A proline in a loop of the target, with isoleucines close by, gives this binding site its character: a small nonpolar patch bordered by polar and charged side chains. The target is chemotaxis response regulator protein-glutamate methylesterase 1 from Nitrososphaerota, or possibly one domain of it, and the binder is a 71-residue minibinder.

Target sequence: MEKTVIIVDDNRKIIEAVSDLLVKHSFKVLGTGINGQEAVNLYKSLNPDYVVMDIEMPKYDGLYGIDEILKVDFDAKIIVMSTDEKYEQQTIGKAARFLVKPNQIISLPKILNSI

Starting binder sequence: PPAGTPAGRRRRYREKRELFEPFLALLAEYREARGRPRARRAVKRRAEALIETFSPEQRRVFLGFLDELMN

Predicted complex (target, then binder):
């Protein structure tokens, strides 16, 4: 059974790179968004197995997106990405994994398969 | 400045972003060259040349990206 994902990042080139990586590893990208509000809307409408989401996004950031998605589905599997390691502390108990960009993005297929 | 200080963290943040953005541009060029094998090989060579300018740690990371996304 094909595992499904949504990708949320305000940088379209990163969305494309992560999409290519995940599709190559047999994930189906159901949709993409550019802020935390779009993440919540996509989650509700598409019911993905995973959310891959950036933290630093204008207006509705990834921390907002985490909280709102967990209100909809407490068991949501959310993997967050950031260039700044300081955000990891704010995701403890909420995100399933925290990844540092760009270094850990290449490991994303393995990480998704492990949770 | 040392990596653990506020200044060092800001410097590392800028360095990581600055390295990834040029590679992402080449990846976009690679996508646009779909169906043109010679153009794609030329983009790959340019990506390899860019990666050669990186630190050893970053070379390892970005060669991984090249292998996954351009092969």
């Amino acid at each position: 059974m094909e595992k499904t994902v949504i990708i949320v990042d305000d940088n379209r080139k990163i969305i494309e790179a992560v999409s290519d990586l995940l599709v190559k590893h047999s994930f189906k990208v159901l949709g993409t968004g550019i802020n935390g509000q779009e993440a919540v809307n996509l989650y509700k409408s598409l019911n993905p197995d995973y959310v891959v989401m950036d933290i630093e996004m204008p207006k509705y950031d990834g921390l907002y997106g985490i909280d709102e998605i967990l209100k909809v589905d407490f068991d949501a599997k959310i993997i967050v990405m950031s260039t700044d390691e300081k955000y990891e502390q704010q995701t403890i108990g909420k995100a399933a994994r925290f990844l540092v960009k760009p270094n850990q993005i290449i490991s994303l297929p393995k990480i998704l398969n492990s949770i | 400045p040392p990596a653990g200080t506020p200044a060092g963290r800001r410097r590392r943040y800028r360095e990581k972003r600055e390295l990834f953005e040029p590679f992402l541009a080449l990846l976009a060029e690679y996508r646009e060259a779909r169906g043109r094998p010679r153009a794609r090989r030329a983009v790959k060579r340019r990506a390899e040349a860019l990666i050669e300018t990186f630190s050893p740690e970053q070379r390892r990371v970005f060669l991984g990206f090249l292998d996954e996304l351009m092969n």

The starting binder meets the target with helices 1 and 3. Its Phe20 and Phe65 lie against that proline, Pro102, and the nearby isoleucines, while its Leu24, Leu27, Arg31, Glu68 and Leu69 line the target helix that carries Lys13 through His25. All structures and effects described here come from computation, not from experiment. Each mutant is made from the best design so far and compared with it.

F20R puts an arginine in helix 1, where the binder's Phe20 rests against target Ile14, Pro102 and Ile105. The mutation is predicted to impair binding, and Phe20 stays. No reliable bound structure emerges, but a likely cause is the cost of burying a charge among nonpolar side chains.

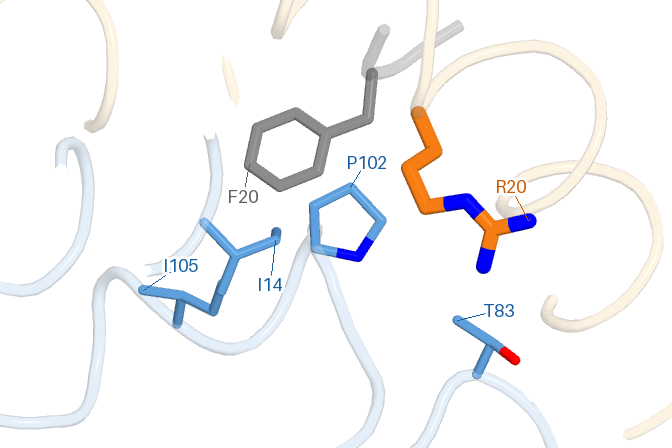
F20R, with the old side chain in gray, the new one in orange, and target Ile14, Thr83, Pro102 and Ile105 in blue. Only one of the repeated predictions is pictured each time, with dashes for its possible hydrogen bonds; the text counts only contacts that most of the models share.

E68Q removes the charge from a helix 3 glutamate that lies on target Leu21 and Ile106, hydrogen bonds to His25, and holds Lys24 by a salt bridge and a backbone hydrogen bond. Predicted binding is essentially unchanged, so Glu68 is retained. Glutamine keeps the packing and the bond to His25 while merely leaning on Lys24, which suggests that the salt bridge adds little.

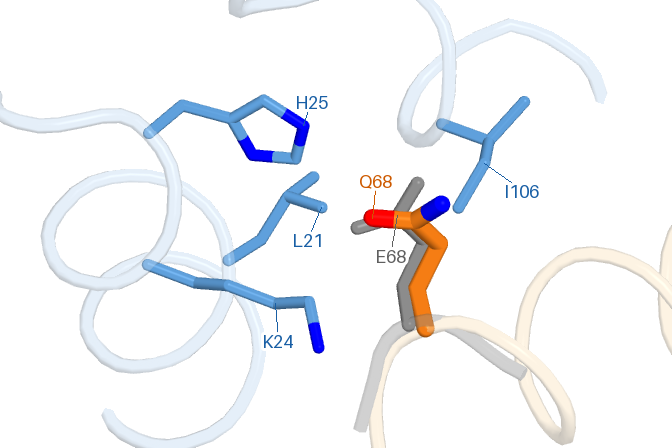
E68Q beside target Leu21, Lys24, His25 and Ile106.

Y13N and L27K together alter helix 1, where the tyrosine touches target Thr83 and the leucine touches target Ala17. This mutant is predicted to impair binding and is set aside. Its position on the target is uncertain. A lysine may be a poor partner for alanine's methyl group, but the two effects cannot be separated.

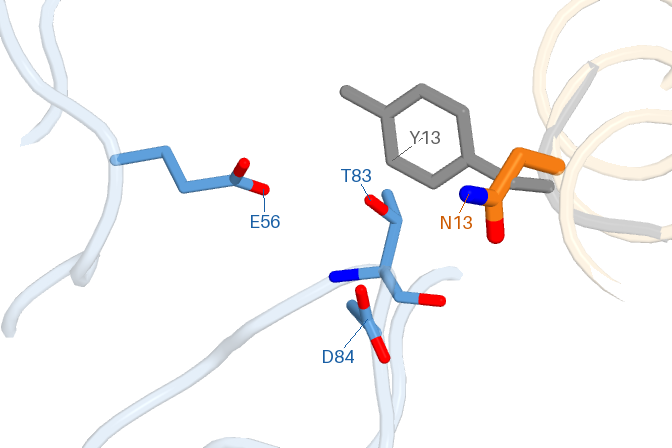
Y13N, overlaid on the earlier design's pose, near target Glu56, Thr83 and Asp84.

L24Q replaces the helix 1 leucine that lies along target Lys13. The prediction is that it impairs binding, so the leucine remains. Without a dependable model of the complex the reason is tentative: an amide probably covers the hydrocarbon stem of the lysine less well than leucine does.

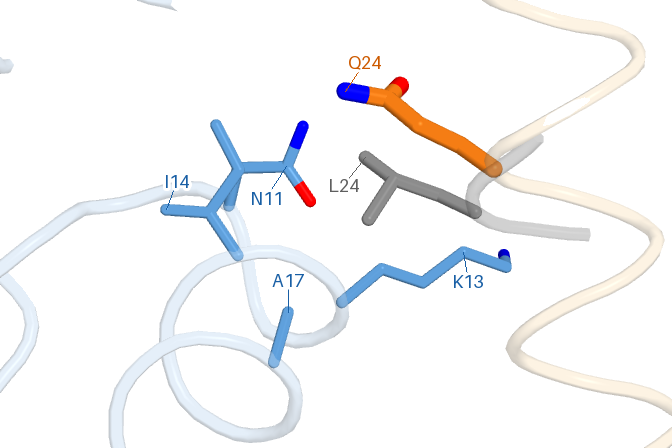
L24Q, overlaid on the earlier design's pose, with target Asn11, Lys13, Ile14 and Ala17.

Y13Q exchanges the binder's ring against target Thr83 for a flexible amide. It is predicted to improve binding and is carried forward. Gln13 only grazes target Glu56, Thr83 and Asp84, so new contacts do not explain the gain. A bulky ring may simply fit this polar edge poorly.

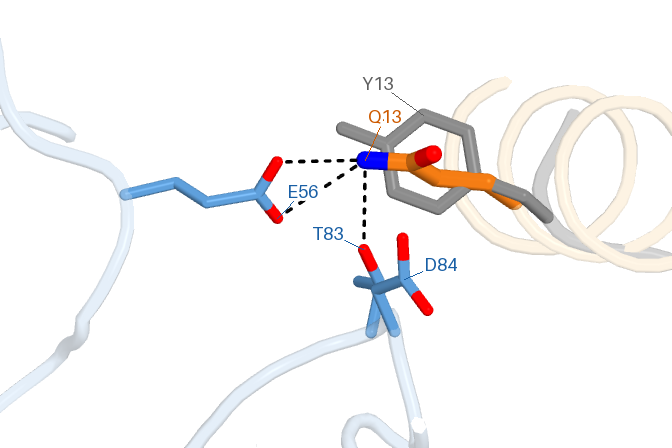
Y13Q next to target Glu56, Thr83 and Asp84.

R31Q and F62W change both contact helices. The arginine lies against target Glu16 and forms a salt bridge with Asp20, while the phenylalanine touches target Pro102. Together they are predicted to impair binding severely, and neither is kept. The mutant cannot be placed with confidence; the lost charge pair, crowding by the larger ring, or both could be responsible.

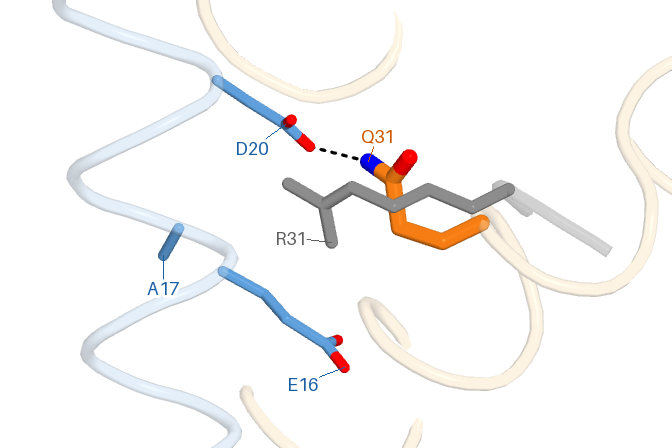
R31Q with target Glu16, Ala17 and Asp20.

L24F and L69V resize two binder leucines, the first on target Lys13 and the second, in helix 3, on target Asp20 and Leu21. A large impairment of binding is predicted, and both leucines stay. No trustworthy complex results. Since both replacements are still nonpolar, shape seems to matter at one or both positions, though valine's lower preference for helices could also contribute.

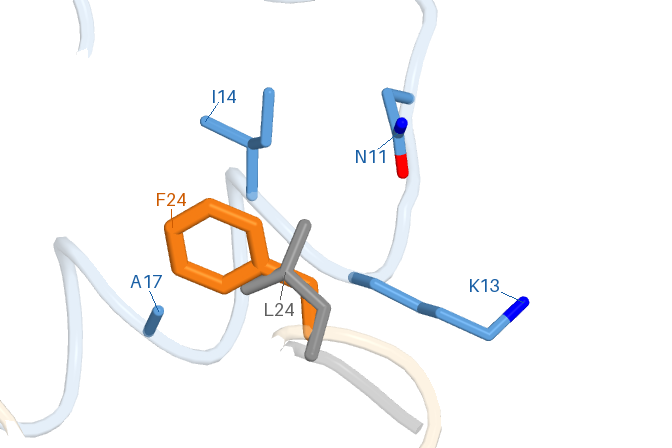
L24F among target Asn11, Lys13, Ile14 and Ala17.

K16M replaces a helix 1 lysine that makes only glancing contact with target Thr83 and Lys101. This mutation is predicted to improve binding greatly, and it joins Gln13 in the best design so far. Met16 settles against target Pro102 and Asn103, plausibly extending the nonpolar cover over the proline while removing a positive charge near Lys101. Other contacts adjust too: binder Arg17, Glu68 and Leu69 gain packing against target Thr83, His25 and Ala17 respectively, while binder Leu27 and Phe62 ease away from their partners.

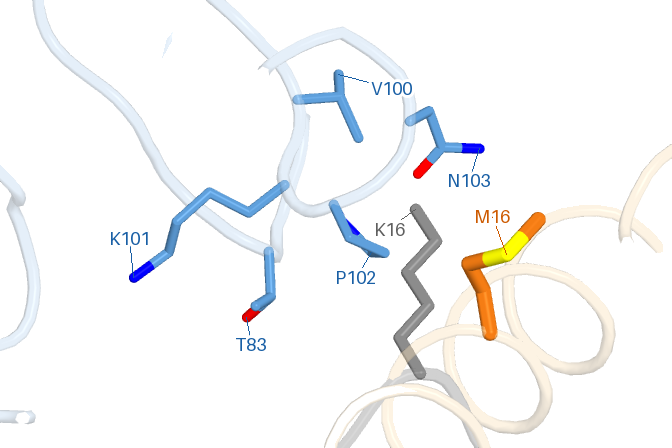
K16M with target Thr83, Val100, Lys101, Pro102 and Asn103.

V61H and G64V add bulk to helix 3, where the valine rests on target Asn103 and the glycine just reaches target Ile106. The pair is predicted to impair binding strongly and is dropped. His61 still meets Asn103 and Val64 now lies on Ile106, but binder Leu69 loses its hold on target Ala17 and Asp20. The extra volume may prop the end of the helix away from the target.

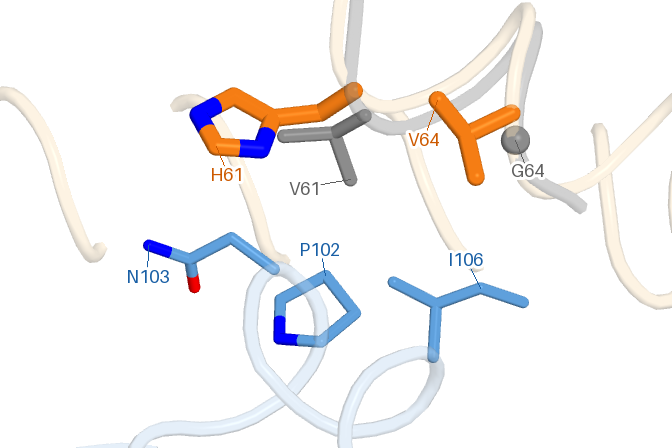
V61H and G64V facing target Pro102, Asn103 and Ile106.

F65M puts a flexible nonpolar chain in place of the helix 3 ring that covers target Pro102, Ile105 and Ile106. Binding is predicted to stay about the same, and Phe65 is kept. Methionine holds Pro102 and Ile106 but not Ile105, while binder Leu27 and Phe62 regain their packing. Aromatic character appears dispensable here.

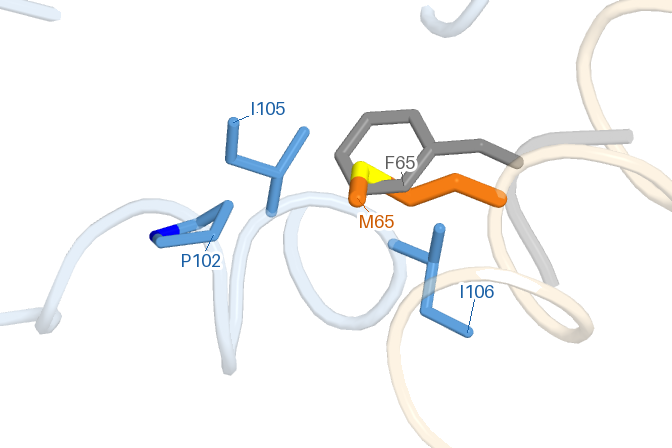
F65M against target Pro102, Ile105 and Ile106.

Q13M changes the binder glutamine, which in this design brushes target Thr83 and Val100. It makes no appreciable difference to predicted binding, so Gln13 remains. Methionine lies against target Glu85, and binder Arg31 loses a salt bridge to target Glu16. The position seems to accept a long, flexible side chain whether polar or not.

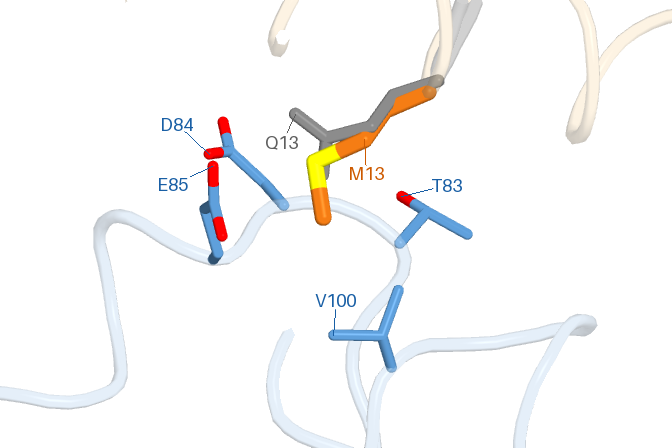
Q13M near target Thr83, Asp84, Glu85 and Val100.

F20Y adds a hydroxyl to the binder ring on target Ile14, Pro102 and Ile105, and E57H replaces a helix 3 glutamate with no lasting target contact. This combination is predicted to impair binding sharply and is not taken up. Tyr20 keeps the same partners and His57 skims target Asn103, but binder Met16 and Arg17 lose packing against target Asn103 and Thr83. A hydroxyl in nonpolar surroundings is a plausible cause, though E57H may share the blame.

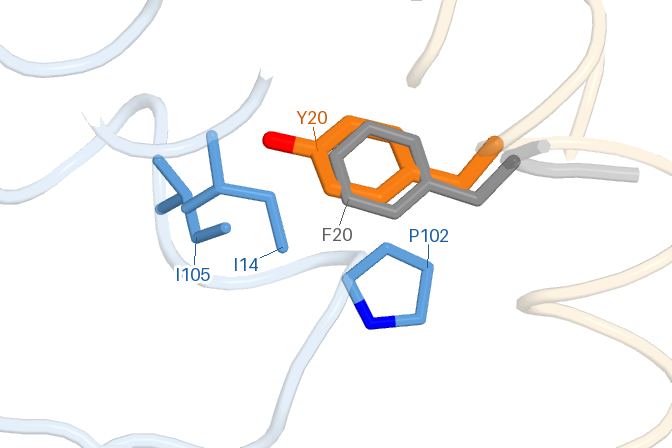
F20Y with target Ile14, Pro102 and Ile105.

L69F enlarges the binder leucine that sits on target Ala17, Asp20 and Leu21. Predicted binding is greatly impaired, and Leu69 stays. The ring keeps Ala17 and Leu21 but trades Asp20 for Ile106, while binder Val61 and Phe65 lose target Asn103 and Ile105. The space probably cannot take a ring without disturbing the rest of helix 3.

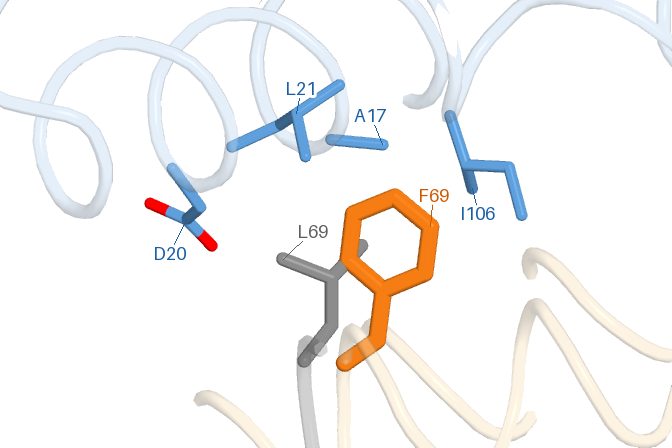
L69F beside target Ala17, Asp20, Leu21 and Ile106.

F65Q brings an amide to the binder position covering target Pro102, Ile105 and Ile106. It is predicted to impair binding heavily and is discarded. Glutamine hydrogen bonds to the Pro102 backbone and touches Ile106, but binder Val61 and Leu69 both lose contacts. Given that the similarly sized methionine is tolerated, the likely requirement is nonpolar cover, for which a hydrogen bond is no substitute.

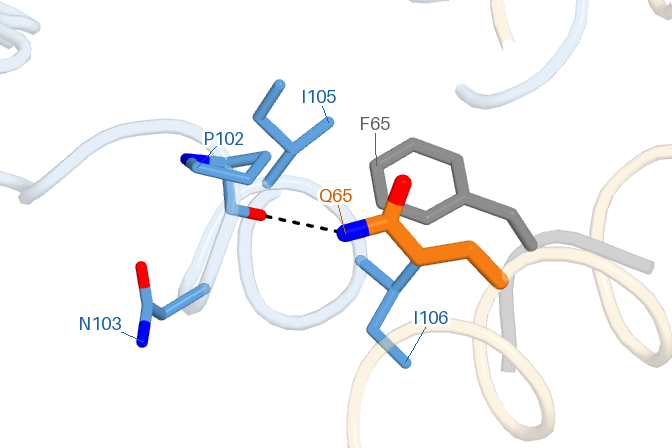
F65Q with target Pro102, Asn103, Ile105 and Ile106.

F62V shrinks a helix 3 residue that now has only faint contact with target Pro102. The change is predicted to impair binding by a wide margin, so Phe62 is retained. Valine makes no persistent target contact and the binder shifts, with its Met16 and Arg17 losing packing and its Arg9 pairing with target Asp84. The ring may serve mainly to support the binder's own helices in their binding arrangement.

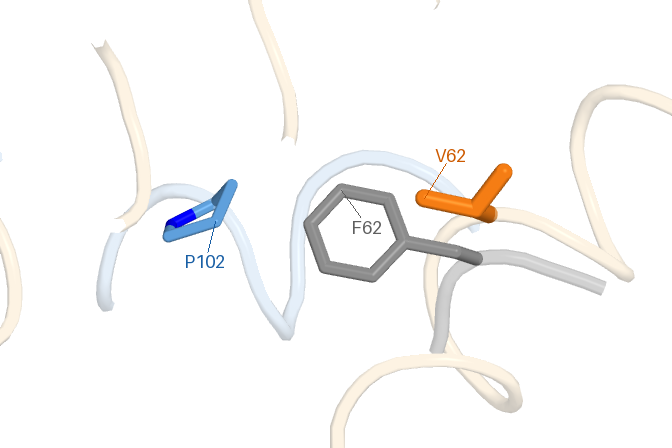
F62V and target Pro102.

L24P and F62S replace the binder leucine on target Lys13 and Ile14 and the same ring at the edge of target Pro102. The mutant is predicted to impair binding severely and goes no further. It has no well-defined bound position. Proline tends to break helices and serine removes nonpolar bulk, so either might disrupt the binder's fold.

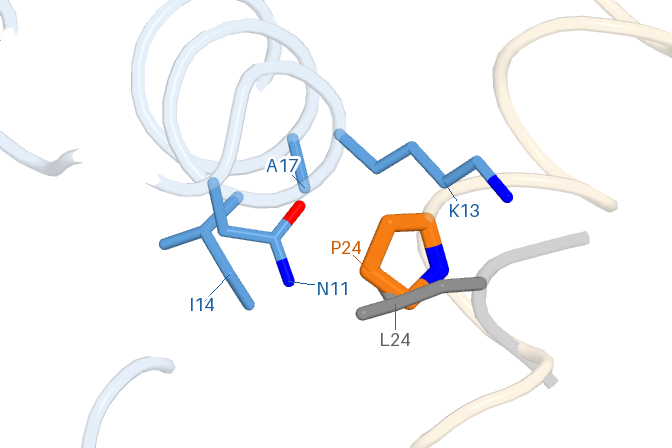
L24P with target Asn11, Lys13, Ile14 and Ala17.

E68F substitutes a ring for the binder glutamate that bonds to target Lys24 and His25 and lies against Leu21 and Ile106. Strongly impaired binding is the predicted result, and Glu68 stays. Phenylalanine preserves the packing but makes none of the polar bonds, and binder Val61 and Leu69 lose contacts. As glutamine is tolerated, the loss probably reflects the missing hydrogen bond to His25 or the added bulk more than the missing charge.

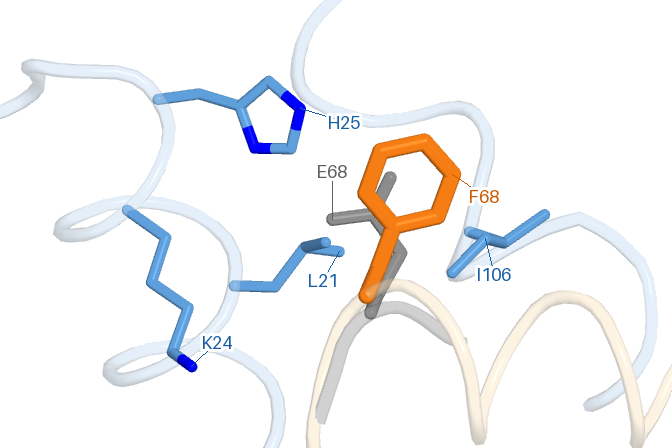
E68F among target Leu21, Lys24, His25 and Ile106.

D67Y and L69E alter the end of helix 3, where the aspartate lightly touches target Lys24 and the leucine covers target Ala17, Asp20 and Leu21. They are predicted to impair binding greatly, and both are left behind. No reliable complex is obtained. A glutamate beside Asp20 would be expected to bring repulsion as well as poorer packing, but its effect is not isolated.

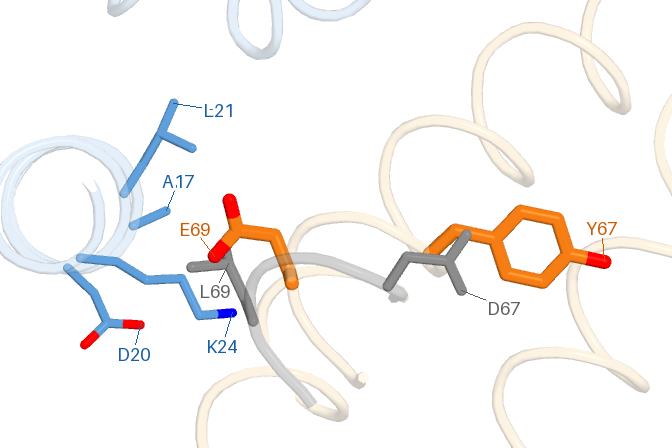
L69E and D67Y near target Ala17, Asp20, Leu21 and Lys24.

R17N and A25D fall in helix 1, where the arginine leans on target Thr83 and the alanine scarcely reaches target Lys13. The pair is predicted to improve binding, and both are kept. Asn17 maintains the contact with Thr83 and adds a hydrogen bond to its backbone, Asp25 forms a salt bridge with Lys13, and binder Val61 gains contact with target Pro102. Either new polar interaction could account for the gain.

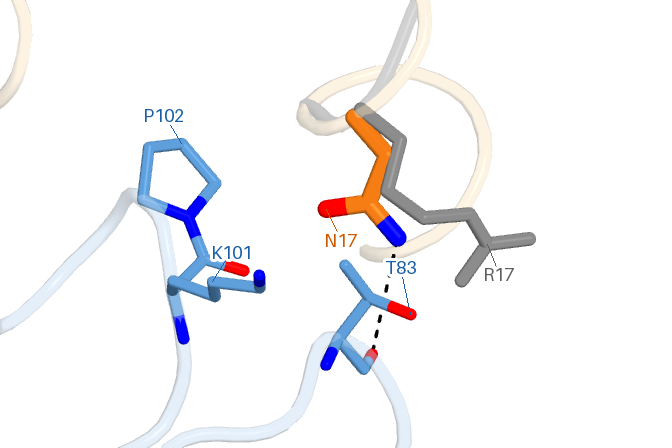
R17N with target Thr83, Lys101 and Pro102.

The best design overall carries Y13Q, K16M, R17N and A25D, which together are predicted to improve binding greatly over the start. In its confidently modelled interface, binder Gln13 hydrogen bonds to target Asn103 and the backbone of Lys101, and binder Arg9 pairs with target Glu85.

Final binder sequence: PPAGTPAGRRRRQREMNELFEPFLDLLAEYREARGRPRARRAVKRRAEALIETFSPEQRRVFLGFLDELMN

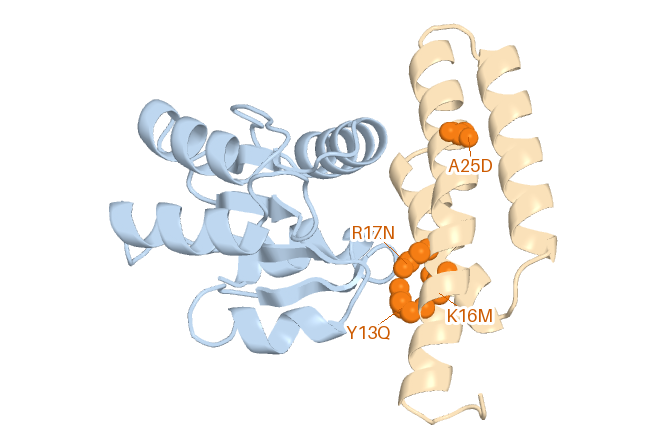
The whole final complex, with the target in pale blue, the binder in pale orange and the side chains that differ from the start as orange spheres.

The predictions favor a binder that covers target Pro102 and the neighboring isoleucines with nonpolar side chains: methionine at binder position 16, phenylalanine at 20, and phenylalanine or methionine at 65, with Phe62 preserved despite its slight contact. Along the target helix they favor leucines at binder positions 24 and 69, and a glutamate or glutamine at 68 that can hydrogen bond to target His25. At the rim they favor glutamine or methionine over tyrosine at binder position 13, and Asn17 with Asp25, assessed only as a pair, facing target Thr83 and Lys13. Binder Arg31 is worth keeping opposite target Asp20, though that evidence also comes from a double mutant. They disfavor a charge at binder position 20, an amide at 24 or 65, a ring at 68 or 69, a small side chain at 62, and added bulk at 61 and 64 together.